Mutating a minibinder against a DUF3467 protein

The target was a DUF3467 domain-containing protein from a Gemmatimonadota bacterium, possibly just one domain of it. Its site was a surface of strands and neighbouring loops, with acidic, polar and nonpolar side chains.

Target sequence: MKKENKADGLDEATLGGYTEVHERPPAFEGSDGFPYTVSVEIETSKDLEAPYIVYLVFPRWASTGLGITGHLQTPILYREKTREQAEIAISMLKLSDIKLLLEEGIASDHDD

Starting design, a 79-residue minibinder: GVFKNLKELSREETYLKVMVKQYAIHYGMEDNKEFQEAYNQLVAFREKILNAEEKDLAKLEKELLAIRAIVEKLLAPYN

The predicted pose of the binder on its target:
């Protein structure tokens, strides 16, 4: 009998909630037919008021699942004063919005 | 040069860093010393990019391409 404690306020529809419940980040099948994983990138910048920037990278895996063949990057999604605030912001992002960001990246890559 | 500007150099550094991290997750190498060292080398290189000007591009390109060669060798068995 598996004990699953989602009632601790975790929302599986968010990146943070999904990852906590499933103990792995989500993966997506893009509209281009390729599997994608997602990587959260938190970096510092020279902006003293909000030095932590957050964006997503979507590695494109070969259709065989063997090896990464390319990637898509989002624009900066959040700028925060602390790393903790940056981590909170990205963890609350809905999976549906992440899928939309992926599809926007695929569309932009095609048109280039 | 291989990279047109610092933005393109930065994009490649991110790609390499993400590749090392994602291969480590995918193939269960998160505790492997060589994966950790490659990742840390890329994280350290990011600091050079933050402080760089476009005149530094050729020097940084040479350094990143050396790191890229190390990463490609590291990941090759897993492709």
């Amino acid at each position: 009998m598996k004990k699953e404690n989602k009632a601790d306020g975790l929302d599986e529809a968010t990146l943070g909630g999904y990852t906590e419940v499933h103990e792995r980040p989500p993966a997506f099948e893009g509209s281009d037919g390729f599997p994608y994983t997602v990587s959260v990138e938190i970096e510092t910048s020279k902006d003293l008021e909000a030095p932590y920037i957050v964006y997503l990278v979507f590695p494109r895996w070969a259709s065989t699942g063997l090896g990464i063949t390319g990637h898509l990057q989002t624009p900066i999604l959040y700028r925060e004063k602390t790393r903790e605030q940056a981590e909170i912001a990205i963890s609350m992002l809905k999976l549906s919005d992440i899928k939309l960001l992926l599809e926007e990246g695929i569309a932009s890559d095609h048109d280039d | 040069g291989v990279f047109k500007n610092l933005k393109e150099l930065s994009r490649e550094e991110t790609y390499l860093k993400v590749m090392v991290k994602q291969y480590a997750i995918h193939y269960g190498m998160e505790d492997n010393k060589e994966f950790q060292e490659a990742y840390n080398q890329l994280v350290a290189f990011r600091e050079k990019i933050l402080n760089a000007e476009e005149k530094d591009l050729a020097k940084l390109e040479k350094e990143l391409l050396a790191i890229r060669a190390i990463v490609e060798k590291l990941l090759a068995p897993y492709n």

The binder's first helix lay across the site, from target H71 and Q73, past the acidic E41 and E43, to W61 and I68. Its second helix touched target E43 and T44. All structures and outcomes here were computed, and none was measured in an experiment. Each trial mutated the binder and was compared with the best design so far.

Trial 1, Q22N, was predicted to impair binding severely. The glutamine had hydrogen-bonded to target T37 and the backbone of V38 while resting against P59. Asparagine carries the same amide on a shorter chain, but the model could not place this binder reliably, leaving its contacts unknown.

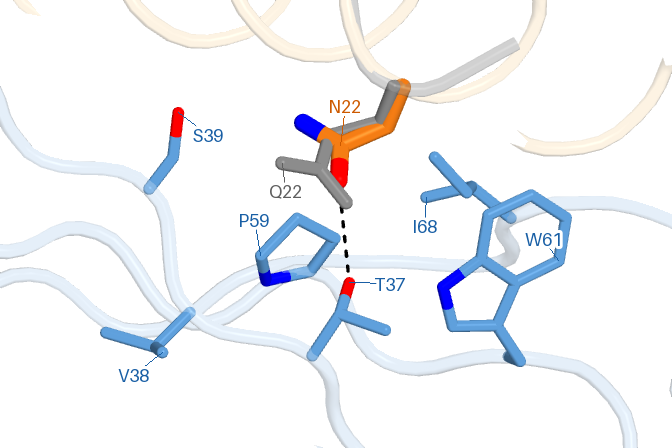
Q22N is shown near target T37, V38 and P59, with the old side chain gray, the new one orange and target residues blue. These views use one predicted model apiece and draw its polar contacts as dashes; the description keeps to bonds found in a majority of the models.

In trial 2, R11L with E47F, the modelled interface deteriorated sharply. Binder R11 had lain against target H71 and Q73, which leucine only grazed. Binder E47 had brushed target T44, and phenylalanine found no lasting partner. Binder L50 also left T44.

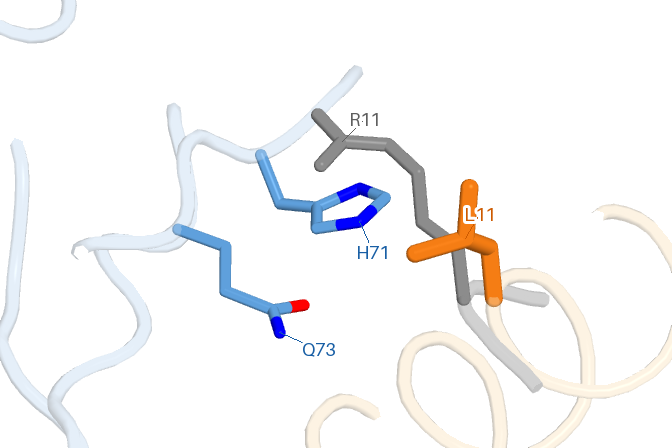
R11L is shown beside target H71 and Q73.

Trial 3, T14S, came out far behind in the prediction. The threonine had both hydrogen-bonded to target Y55 and leaned on it. Serine keeps the hydroxyl but lacks the methyl, so that small nonpolar contact may have mattered, though no dependable pose emerged to confirm it.

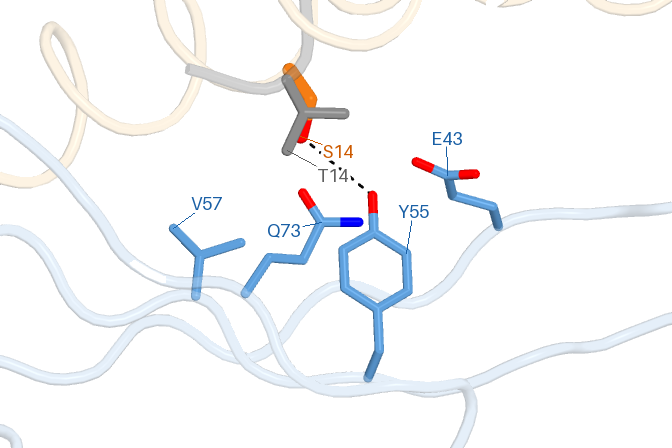
T14S is shown near target Y55, V57 and Q73.

R11M, in trial 4, was predicted to diminish binding greatly. Methionine lost target Q73 and only skimmed H71, and binder L50 again left target T44. A flexible nonpolar chain apparently could not stand in for arginine at this polar patch.

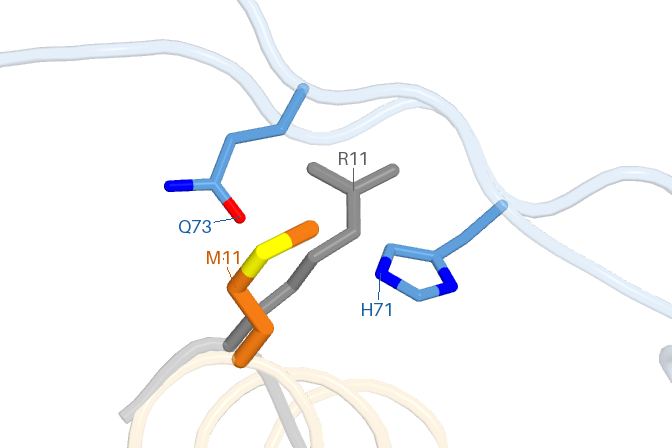
R11M is shown beside target H71 and Q73.

With Q22A in trial 5, the modelled interface deteriorated. Alanine still touched target P59 but could not hydrogen-bond to T37 or V38, which probably explained the loss. The contacts did not reveal why it cost less than asparagine.

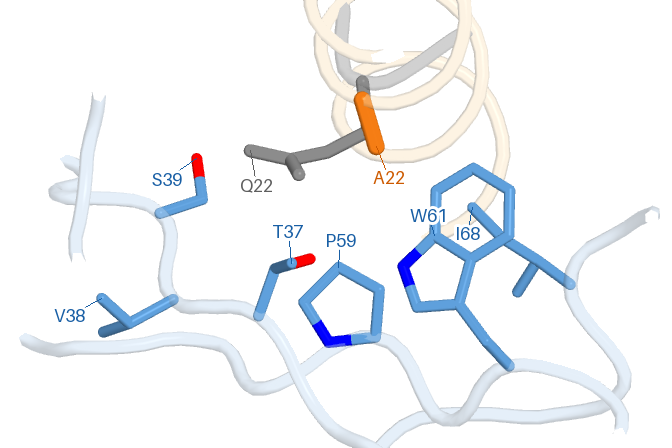
Q22A is shown near target T37, V38 and P59.

Trial 6, K21T, was predicted to impair binding heavily. The lysine had made a hydrogen bond to target S39 and a salt bridge to E41. The binder now adopted another pose, with the threonine against target W61, L66 and G67, suggesting that the long, charged side chain had helped hold the helix in register.

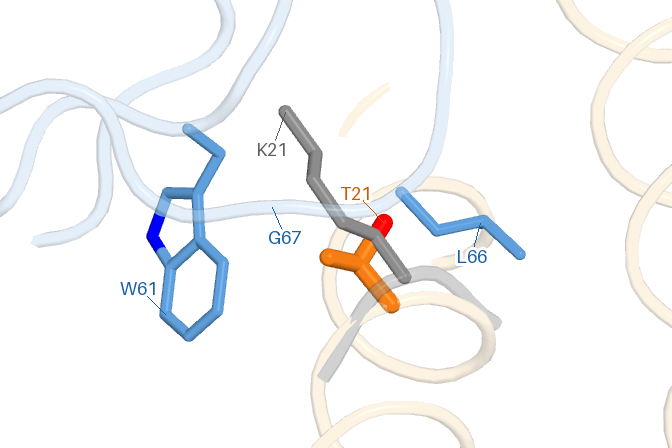
K21T is shown near target W61, L66 and G67, with the old binder overlaid on the new pose.

Trial 7 tested V18L, which came out far behind in the prediction. The valine had nestled among target S39, E41, V57 and P59. Leucine is larger and branches farther from the backbone, so it may not have fitted, but its pose was too uncertain to tell.

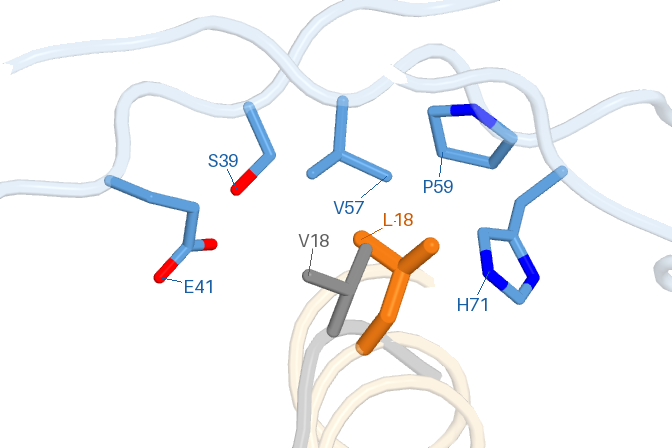
V18L is shown among target S39, E41, V57 and P59.

E13R, in trial 8, was predicted to boost binding. The glutamate had lacked a stable partner, whereas arginine formed a salt bridge with target E43, plausibly turning repulsion into attraction. Binder K17 added a salt bridge to target E41, binder K21 a hydrogen bond to the backbone of V40, and the backbone of binder R11 one to Q73, although binder L50 left T44. This became the best design so far, and R13 was carried forward.

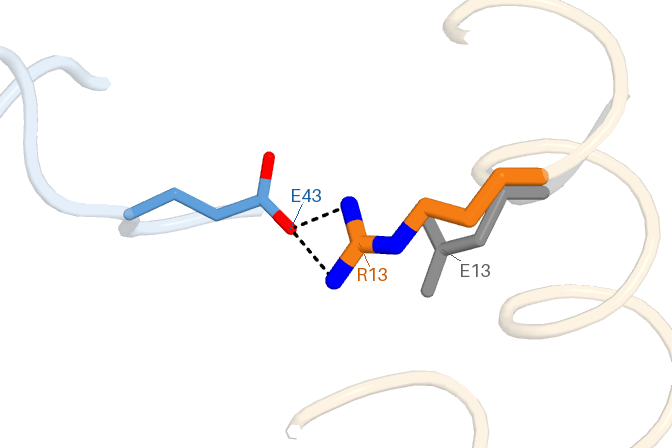
E13R is shown beside target E43.

Trial 9 combined Y15N and M19V, and the modelled interface deteriorated greatly. The tyrosine had covered target I68, G70 and H71 and hydrogen-bonded to the backbone of G70. Asparagine made hydrogen bonds with H71 and Q73 but gave up I68 and G70. Valine, like methionine, touched target I68. Losing the broad ring seemed the likelier cause, though the mutations were not separated.

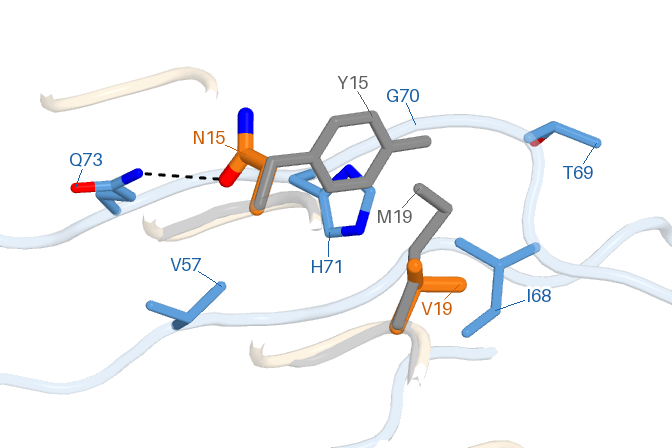
Y15N and M19V are shown near target I68, G70, H71 and Q73.

Trial 10, M29L, left predicted binding essentially unchanged. Neither side chain at this binder loop position engaged the target consistently, and the methionine stayed.

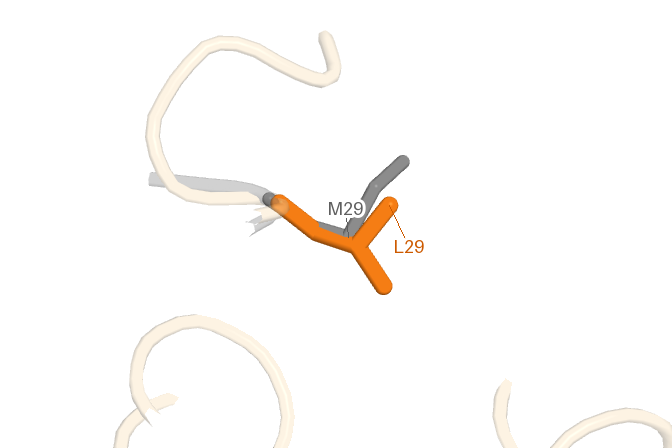
M29L is shown, with no target residue near enough to draw.

In trial 11, V18P with L50V was predicted to diminish binding drastically. Proline kept only target V57 from the valine's surroundings, and binder K21 lost its salt bridge to target E41. At binder position 50, a backbone hydrogen bond to target K46 gave way to simple contact. Proline lacks a backbone amide hydrogen and may also have distorted the helix.

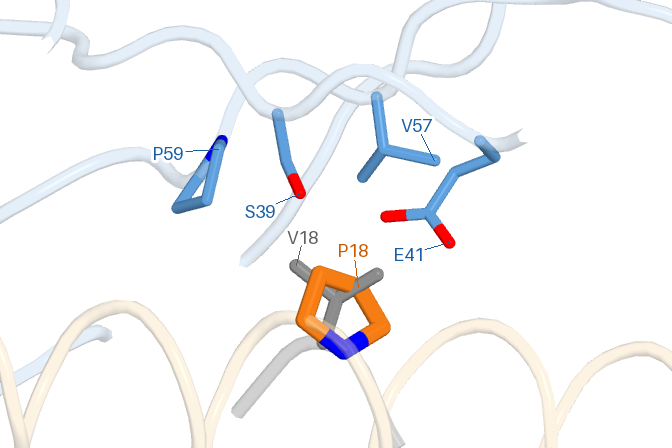
V18P is shown among target S39, E41, V57 and P59.

T14L, in trial 12, came out far behind in the prediction. Leucine touched target E41, Y55 and V57 but lost the threonine's hydrogen bond to Y55 and its contact with Q73. Binder V18 also drew away from target E41. Taken with T14S, this suggested that the position needed threonine's hydroxyl and its compact, branched shape together.

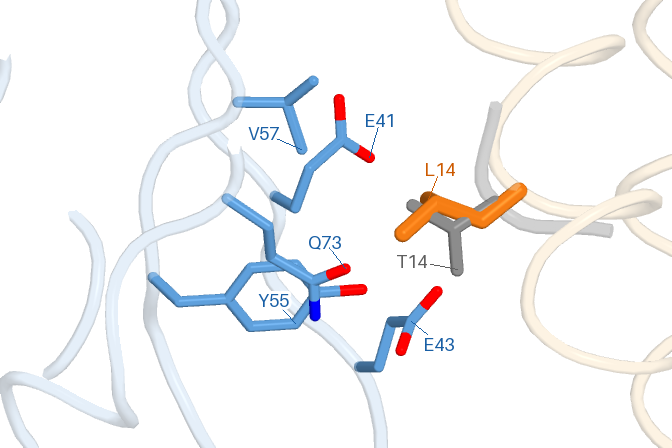
T14L is shown near target E41, Y55, V57 and Q73.

Trial 13 paired R11G with R46Y and was predicted to impair binding. Glycine let go of target H71 and Q73. Tyrosine preserved the arginine's contact with target E43 and its hydrogen bond to the backbone of T44, but not the salt bridge to E43. Binder Y15 also lost its hydrogen bond to target G70. Either mutation could have been responsible.

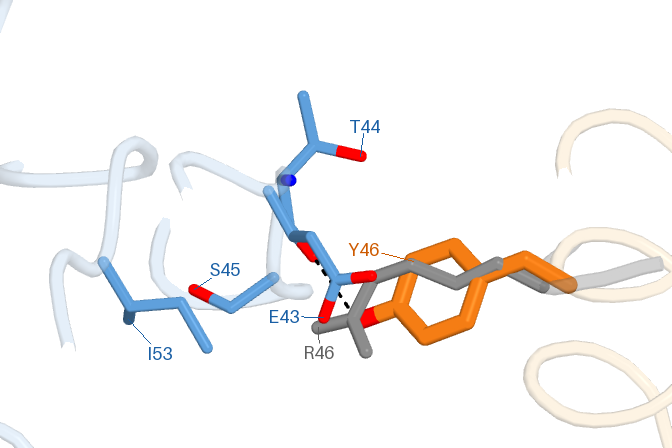
R46Y is shown near target E43, T44 and S45.

For R13W with V18I, in trial 14, the modelled interface deteriorated severely. No trustworthy pose was found. Tryptophan could not supply the charge that had paired with target E43, and isoleucine may have crowded the valine's place by V57 and P59, but their effects could not be told apart.

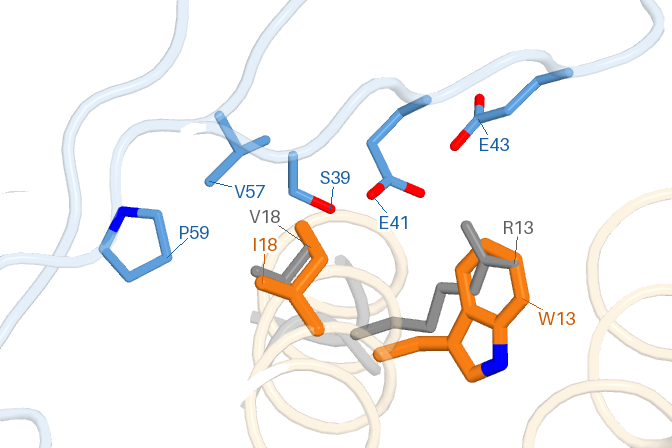
V18I and R13W are shown near target E41, E43, V57 and P59.

Trial 15, E8A with R13Q, came out behind in the prediction. Binder position 8 had no persistent target contact before or after. Glutamine lost the arginine's salt bridge to target E43, and binder K17 lost its own. Together with trial 8, this pointed to the value of positive charge at position 13.

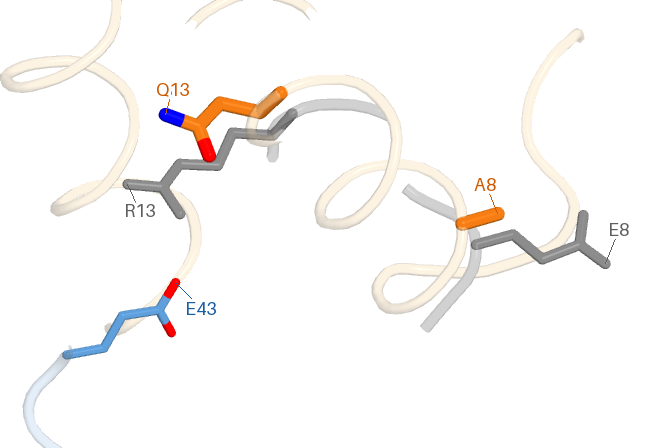
R13Q and E8A are shown with target E43.

In trial 16, M19Q with Q22H was predicted to improve binding. Glutamine at 19 maintained the contact with target I68. Histidine kept the hydrogen bond to target T37 and the contact with P59, while adding a hydrogen bond to S39 and settling against S39 and P25. A ring offering both flat surface and polar nitrogens plausibly suited this mixed patch, though neither mutation was tested alone. Both were carried forward in the new best design so far.

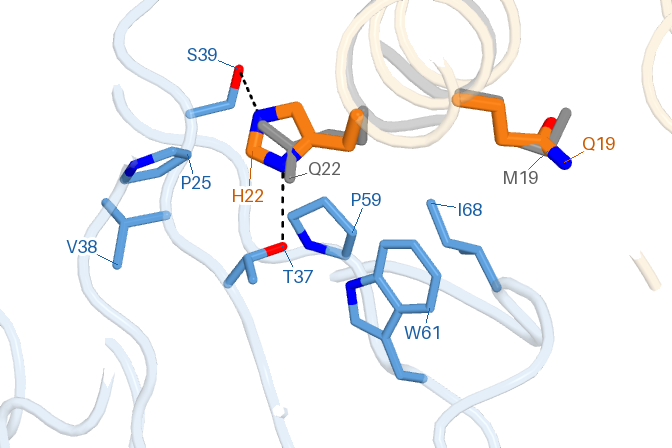
Q22H and M19Q are shown near target P25, T37, S39, P59 and I68.

Trial 17, Y15E with N51M, was predicted to diminish binding. Glutamate held on to target H71 but lost I68 and G70, and binder R11 slipped off target H71 and Q73. Binder N51 had only brushed target K46, and methionine made no lasting contact. As in trial 9, the missing aromatic ring was the likelier explanation.

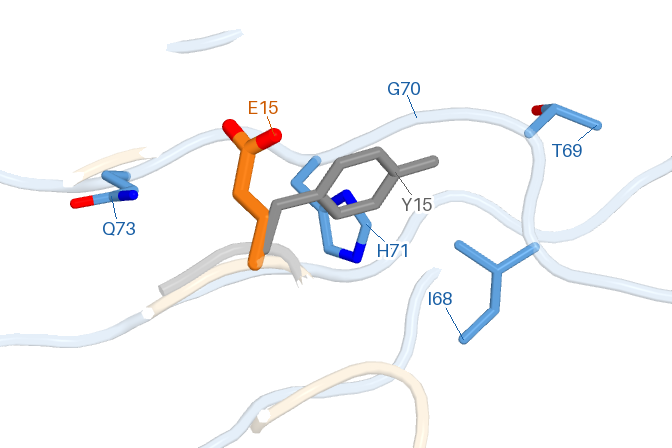
Y15E is shown near target I68, G70, H71 and Q73.

The best design overall was that of trial 16, carrying E13R, M19Q and Q22H. It came out far ahead of the start in the prediction, and its interface was modelled with confidence.

Final design: GVFKNLKELSRERTYLKVQVKHYAIHYGMEDNKEFQEAYNQLVAFREKILNAEEKDLAKLEKELLAIRAIVEKLLAPYN

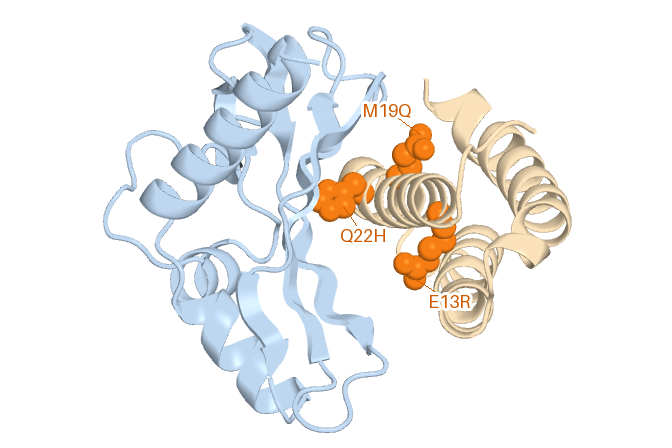
The final complex is shown with the target pale blue, the binder pale orange and the side chains that differ from the start as orange spheres.

The predictions favored a binder helix that met target E41 and E43 with positive charge, from R13, K17 and K21, supported by R46 on the second helix. They favored closely fitted small side chains in the middle: T14 against target Y55, and V18 against V57 and P59. On the flanks they preferred binder R11 by target H71 and Q73, the ring of Y15 over I68 and G70, and a hydrogen-bonding residue at 22 able to reach T37, with histidine doing best alongside Q19. Binder Y23 and H26 also lay against target I68 and W61, respectively, but went untested. The changes to avoid, judging partly from paired mutations, were removing positive charge at 11, 13 or 21, resizing or reshaping 14 or 18, shortening 22, and trading the ring at 15 for a smaller polar group.